# Tuning a nanobody against an actinomycete peptidase domain

The target is a Peptidase S24/S26A/S26B/S26C domain-containing protein from Actinomycetes, possibly just one domain of it.

Target sequence: MSLPFGIAVVRGTSMEPTYVEGDRLVVRYTQRVRQGRPHVVHLPDGPDGPRPVAVKRITRRDGGGWWLSSDNPDGTDSRQFGPVGPQAVLGVVLFRLPRHGRISHP

Starting nanobody (VHH): DVQLVESGGGLVQPGGSLRLSCAASESISSDDPMAWYRQGPGEQRELVAVIISEDFTIYADSVKGRFTISRDNAKNMVYLLMSNLRPEDTAVYYCNRADRGPWGQGTQVTVSS

Predicted starting complex, target first:
Amino acid sequence: MSLPFGIAVVRGTSMEPTYVEGDRLVVRYTQRVRQGRPHVVHLPDGPDGPRPVAVKRITRRDGGGWWLSSDNPDGTDSRQFGPVGPQAVLGVVLFRLPRHGRISHP
Amino acid sequence: DVQLVESGGGLVQPGGSLRLSCAASESISSDDPMAWYRQGPGEQRELVAVIISEDFTIYADSVKGRFTISRDNAKNMVYLLMSNLRPEDTAVYYCNRADRGPWGQGTQVTVSS
Repeated sequence: MSLPFGIAVVRGTSMEPTYVEGDRLVVRYTQRVRQGRPHVVHLPDGPDGPRPVAVKRITRRDGGGWWLSSDNPDGTDSRQFGPVGPQAVLGVVLFRLPRHGRISHP
Repeated sequence: DVQLVESGGGLVQPGGSLRLSCAASESISSDDPMAWYRQGPGEQRELVAVIISEDFTIYADSVKGRFTISRDNAKNMVYLLMSNLRPEDTAVYYCNRADRGPWGQGTQVTVSS
């Protein structure tokens, strides 16, 4: 049996104050969207950059796609690049692990 | 809304054991994480253990090797087996759907000689 769960590590500041750099998030890998929750998504390529994988909140359906929101108002999200297609959704964040102390996972 | 009821707390001597139970009012998906938290006197609520599946559990370092989380989906139950208890484990213990309210009343565990 494959396990559809994993740990994502937050990079950057786009989800502040909800998440900060280095936060560890438990993720279920699925294309099924839970509106209002943070998700792991492929962002569109920027003018100068490769396709990043990022954490963004999915706030609403927009046509055949999904609107992404950074919790940090200064973050890049669908305000700049428009909605993303369903294939961009990699998983849903289930919860954040504690910021201090060591924890084990399988 | 799912209601969660904690039980099994009590007074126990250091080194003792207790098994906490969490009864859910309705079925919770076997893929949804369930967790135990605790809150000591004057402290913030802290994560103790998470179970996502039989093969995917996470423990705070302070309890690793002493506590075991498990679930029985047929009975809508989540358990926390606590062994080798220490005074620092004294707290009200809560179960929850990975920090998603509502919270129950909890069950008091007191470790004292």

The target's site combines hydrophobic strand residues (F5, I7, V26, L94, F95), several arginines (including R28, R37 and R96), and loops around L3 and from L97 to P106. Numbering is sequential along each chain, with no antibody scheme applied.

Nothing here is measured: the structures are computed, and each change's effect is inferred from how a prediction rates the interface. Each candidate is built on, and compared with, the working design, meaning the best so far.

## I52V

The first candidate shortens I52 in the binder's CDR2. The starting nanobody has no reliable modelled placement, so this isoleucine has no contacts to describe.

Predicted binding is greatly improved, and this becomes the working design. The complex now has a defined arrangement, with V52 against target F5. Valine keeps the branched hydrophobic shape with one carbon fewer, which may let the loop settle against the aromatic ring.

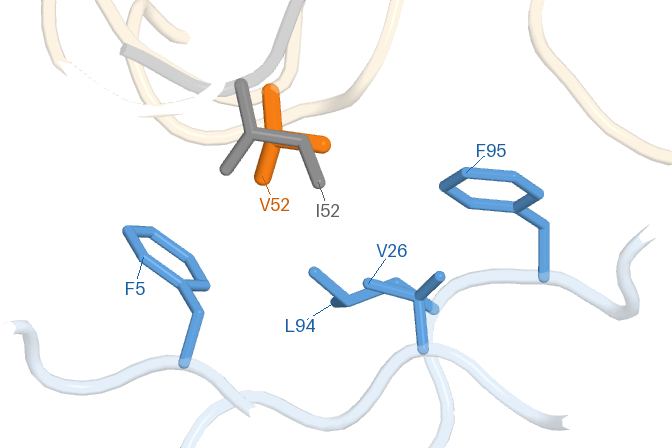
I52V with target F5, V26, L94 and F95, showing the old side chain in gray, the new one in orange and target residues in blue. The close-ups each come from a single predicted structure, whose polar contacts are dashed; the text counts only contacts that most of the models share.

## D99N

Binder D99, in CDR3, rests against target F95 and hydrogen-bonds to the backbone of target R96. Asparagine offers a similar shape without the charge.

The change is expected to hurt, so D99 stays. N99 only grazes target R37 and L94, and binder K64 loses its hydrogen bond to the target's H105 backbone. A negative charge may suit this arginine-rich neighbourhood better.

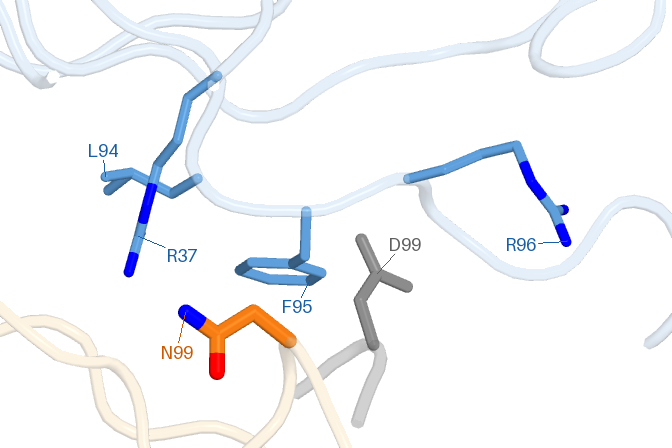
D99N with target R37, L94, F95 and R96.

## S53D

This candidate puts aspartate at binder S53, a CDR2 residue lying against target F5.

Predicted binding is reduced, and serine is kept. D53 still meets F5 and binder V52 gains target L94, but binder D61 and K64 lose their contacts with target S104 and H105. A larger, charged group probably sits awkwardly beside the ring.

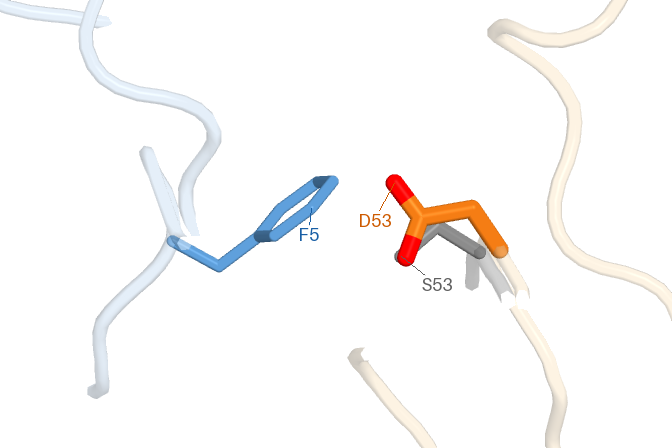
S53D beside target F5.

## S53L

Here the binder's same serine, next to target F5, becomes hydrophobic leucine.

This is predicted to be very damaging and is dropped. The nanobody no longer has a dependable placement. Leucine usually makes a good partner for phenylalanine, so the likelier problem is lack of room.

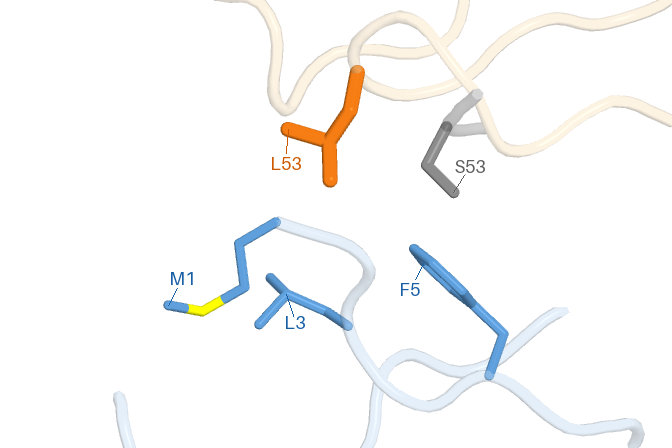
S53L with target M1, L3 and F5.

## Y59W

Binder Y59, at the end of CDR2, only brushes target I103. The candidate enlarges it to tryptophan.

The larger ring is expected to hurt and is not kept. W59 makes a backbone-to-backbone hydrogen bond with target S104, and binder F56 and K64 find new contacts. However, binder I58, D61 and K64 lose their existing ones with target P106, S104 and H105, respectively. The rearranged grip on this loop appears to be a poor trade.

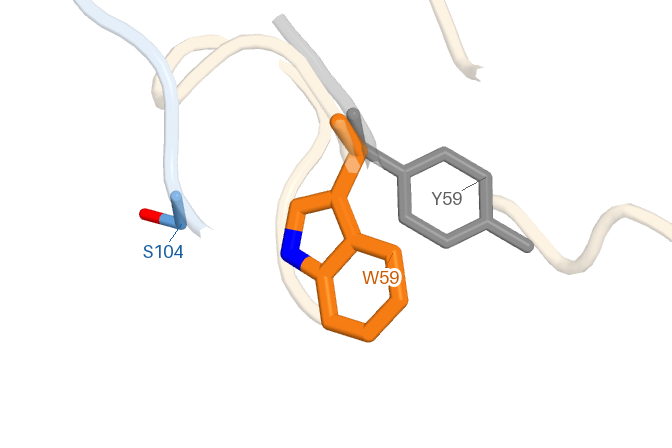
Y59W with target S104.

## A98P

In the binder's CDR3, A98 sits against target F95 and is changed to proline.

Proline is predicted to be advantageous and joins the working design. It keeps the F95 contact, although neighbouring binder D99 gives up its own. The contacts alone don't explain the gain, but proline may stiffen CDR3 in a useful shape.

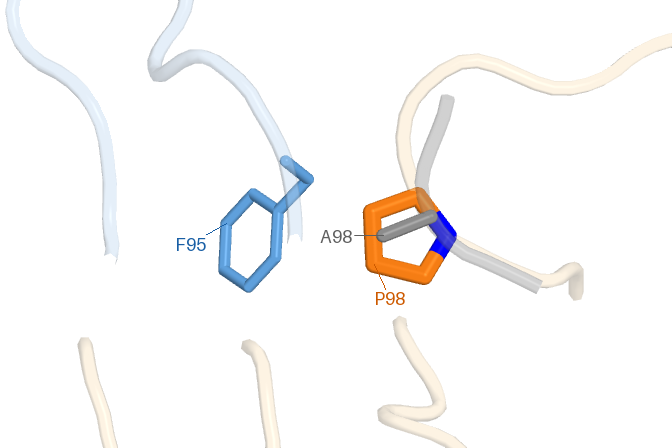
A98P against target F95.

## P33I and P98A

This candidate replaces two binder prolines: P33 in CDR1, which touches target L94 and F95, and P98, which touches F95.

Predicted binding is sharply reduced, and both prolines stay. No trustworthy placement remains. The earlier design with A98 had one and differs only by P33I, which points to position 33. Its compact, rigid ring probably fits the target's strand in a way isoleucine cannot.

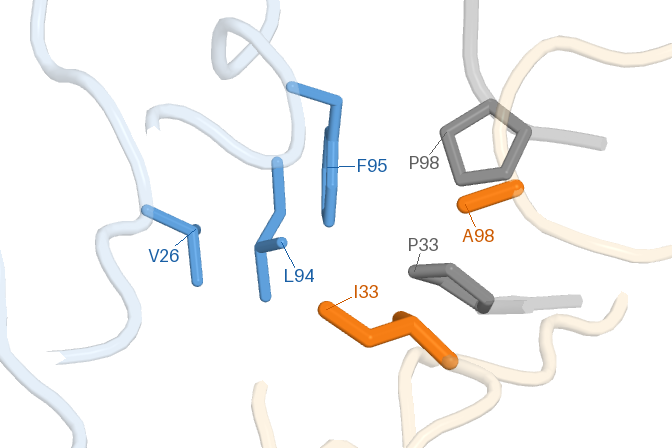
P33I and P98A with target V26, L94 and F95.

## D99N

Asparagine is now tried with proline beside it. In this background, binder D99 contacts the target only through a hydrogen bond to the R96 backbone.

Again the change is expected to hurt and is set aside. N99 retains that bond and also leans on R96, while binder F56, I58 and Y59 gain contacts. Yet binder D61 and K64 lose contacts with target S104 and H105. Since the local bond survives, the missing charge is a plausible cause in both backgrounds.

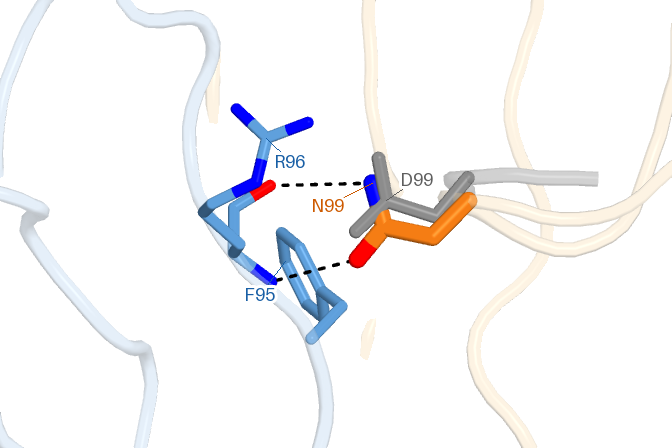
D99N with target F95 and R96.

## D31E and T57K

Binder D31, in CDR1, forms a salt bridge with target R28, while binder T57, in CDR2, has no persistent target contact. They become glutamate and lysine.

Together they are expected to help, and both enter the working design. E31 hydrogen-bonds to R28 through its own backbone, replacing the salt bridge, and K57 makes no lasting contact. These contacts don't account for the improvement, and neither change can be credited separately.

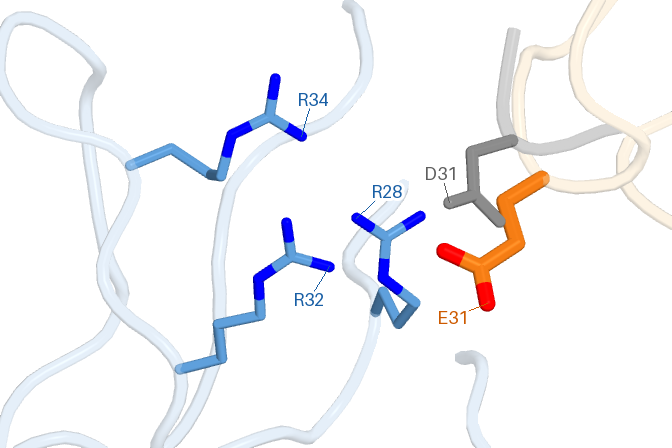
D31E with target R28, R32 and R34.

## E31S and S53Y

Serine replaces binder E31, whose backbone bonds to target R28, and tyrosine replaces binder S53, beside target F5.

The pair is predicted to be severely damaging and is discarded. The model can no longer place the nanobody with confidence. Crowding by tyrosine would fit the leucine result, though E31S may also contribute.

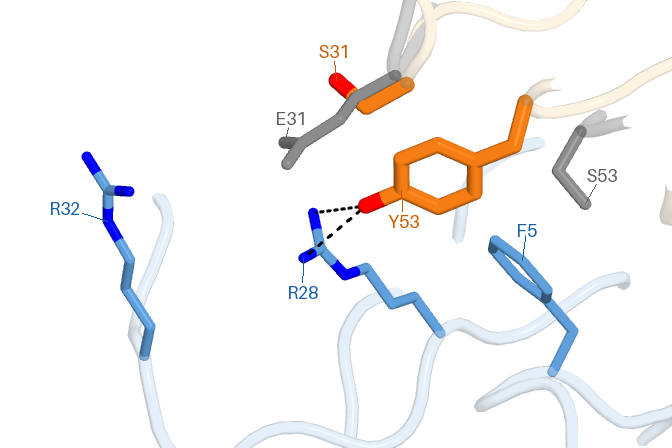
E31S and S53Y with target F5, R28 and R32.

## S53D and D55V

Both changes fall in the binder's CDR2, where S53 contacts target F5 and D55 contacts target L3.

Predicted binding is much reduced, so neither is kept. D53 hardly reaches F5, and V55 meets target S2 instead of L3. Gains include a salt bridge from binder D32 to target R37, but binder V52 loses target F95, and binder I58 and D61 lose target I103. S53D was already unfavorable alone, and valine's share is unclear.

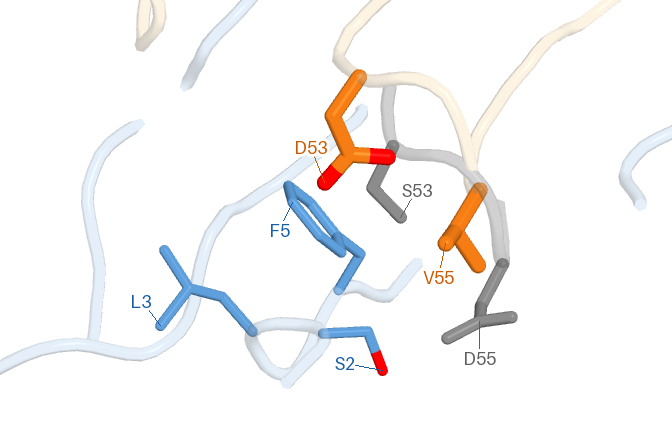
S53D and D55V with target S2, L3 and F5.

## I58L

Binder I58, in CDR2, nestles among target L97, I103 and P106. Leucine has the same size but branches further from the backbone.

Even this modest change is expected to hurt, and I58 stays. L58 keeps L97 and I103 but exchanges P106 for target S104 and H105. Despite new contacts from binder F56 and Y59, binder D61 loses I103 and S104 contacts, including a hydrogen bond to the S104 backbone. Isoleucine's shape seems to seat this loop better.

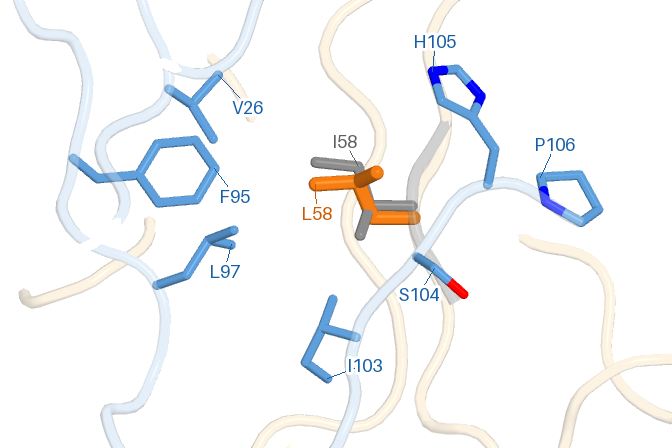
I58L with target L97, I103, S104, H105 and P106.

## I58H and Y59W

This candidate puts histidine at binder I58, among target L97, I103 and P106, and tryptophan at binder Y59, which skims I103.

The combination is predicted to be highly damaging and is dropped. The nanobody shifts, leaving H58 against target F95 and L97 and W59 without a stable contact. Binder P33, L47 and S53 lose target F95, I103 and F5, respectively. Histidine may suit the hydrophobic patch poorly, but Y59W was unfavorable alone too.

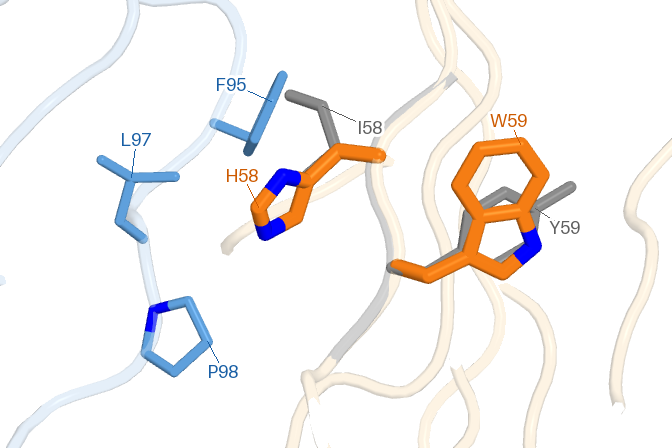
I58H and Y59W with target F95, L97 and P98, the old binder being laid onto the new pose.

## S53P

Proline now takes the place of binder S53, next to target F5.

Predicted binding is strongly reduced, and the working design stands. P53 touches F5, as does binder E54, but binder P33 loses target L94 and binder V52 loses target F95. The ring's bulk and backbone restriction may pull the loops off that strand.

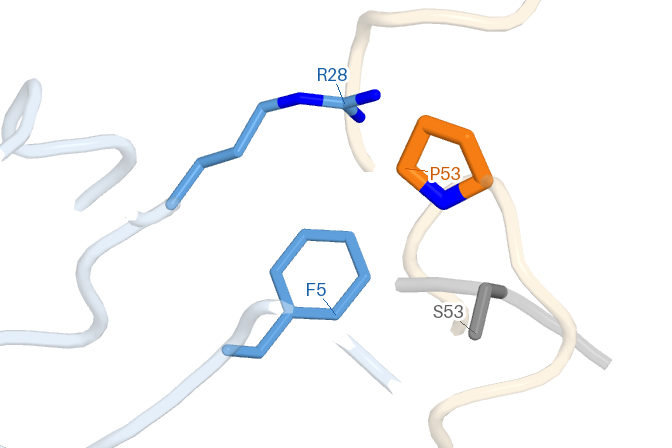
S53P with target F5 and R28.

## D55M

The binder's D55, lying against target L3, becomes methionine.

The change is predicted to be tolerated, with essentially no effect, so D55 is retained. M55 makes the same L3 contact. As an acid and a hydrophobic chain fare alike, this spot seems fairly undemanding.

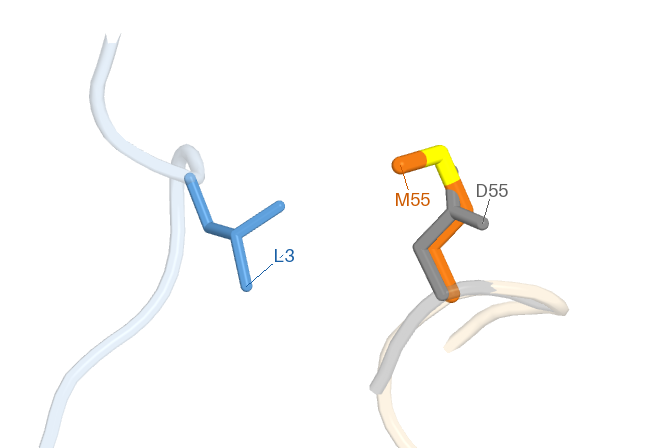
D55M beside target L3.

## S53E

This candidate gives the binder a long, acidic glutamate in place of S53, by target F5.

It is expected to hurt badly and is not adopted. E53 still contacts F5, binder D32 pairs with target R37, and binder F56 gains target V26 and P106. However, binder P33, V52 and I58 lose target L94, F95 and P106, respectively. Once more, a side chain larger than serine seems to disturb the surrounding fit.

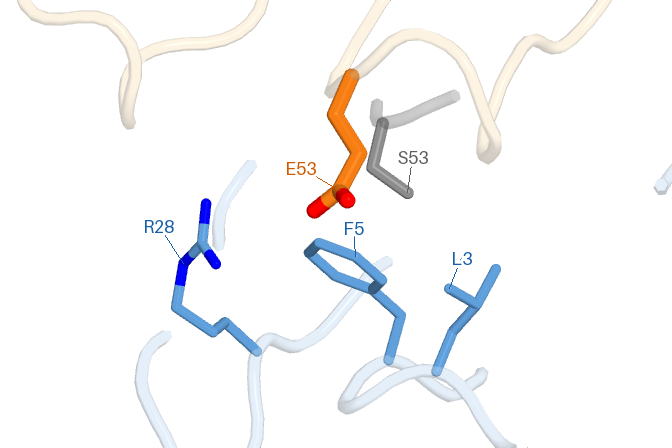
S53E with target L3, F5 and R28.

## The resulting design and what the target favors

The best design carries D31E, I52V, T57K and A98P. It has a confidently modelled interface, and its predicted binding is greatly improved over the start.

Final sequence: DVQLVESGGGLVQPGGSLRLSCAASESISSEDPMAWYRQGPGEQRELVAVIVSEDFKIYADSVKGRFTISRDNAKNMVYLLMSNLRPEDTAVYYCNRPDRGPWGQGTQVTVSS

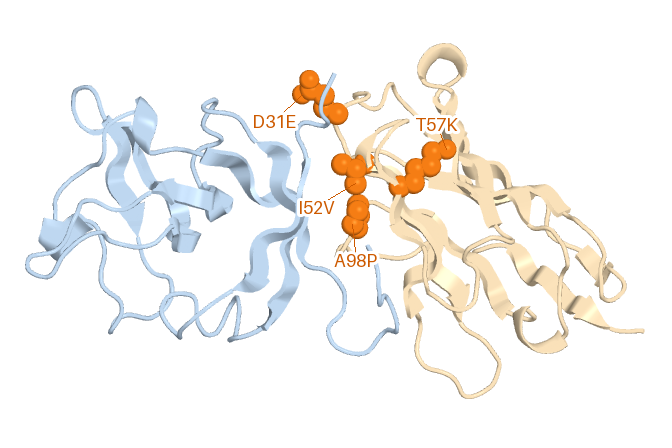
The whole final complex, with the target pale blue, the binder pale orange and side chains that differ from the start as orange spheres.

The predictions favor compact hydrophobic side chains over the target's strands. Binder P33, V50, V52 and P98 gather on target F95, while binder V52, S53 and F56 meet target F5. Valine is preferred at 52 and proline at 33 and 98. Position 53 favors small serine over every acidic, bulky or cyclic replacement tried.

The target's C-terminal loop provides another anchor. Binder I58 and framework L47 supply hydrophobic contact, with isoleucine preferred at 58. Framework D61 hydrogen-bonds to target R102 and S104, and K64 to the H105 backbone. Aspartate is favored over asparagine at binder 99, E31 and K57 are supported only as a pair, and position 55 accepts methionine. Binder R100 lies near the like charge of target R37, an untested possible weakness.

The predictions argue against crowding position 53, putting tryptophan at 59, or gaining peripheral contacts at the expense of those with target L94, F95 and the I103–P106 stretch.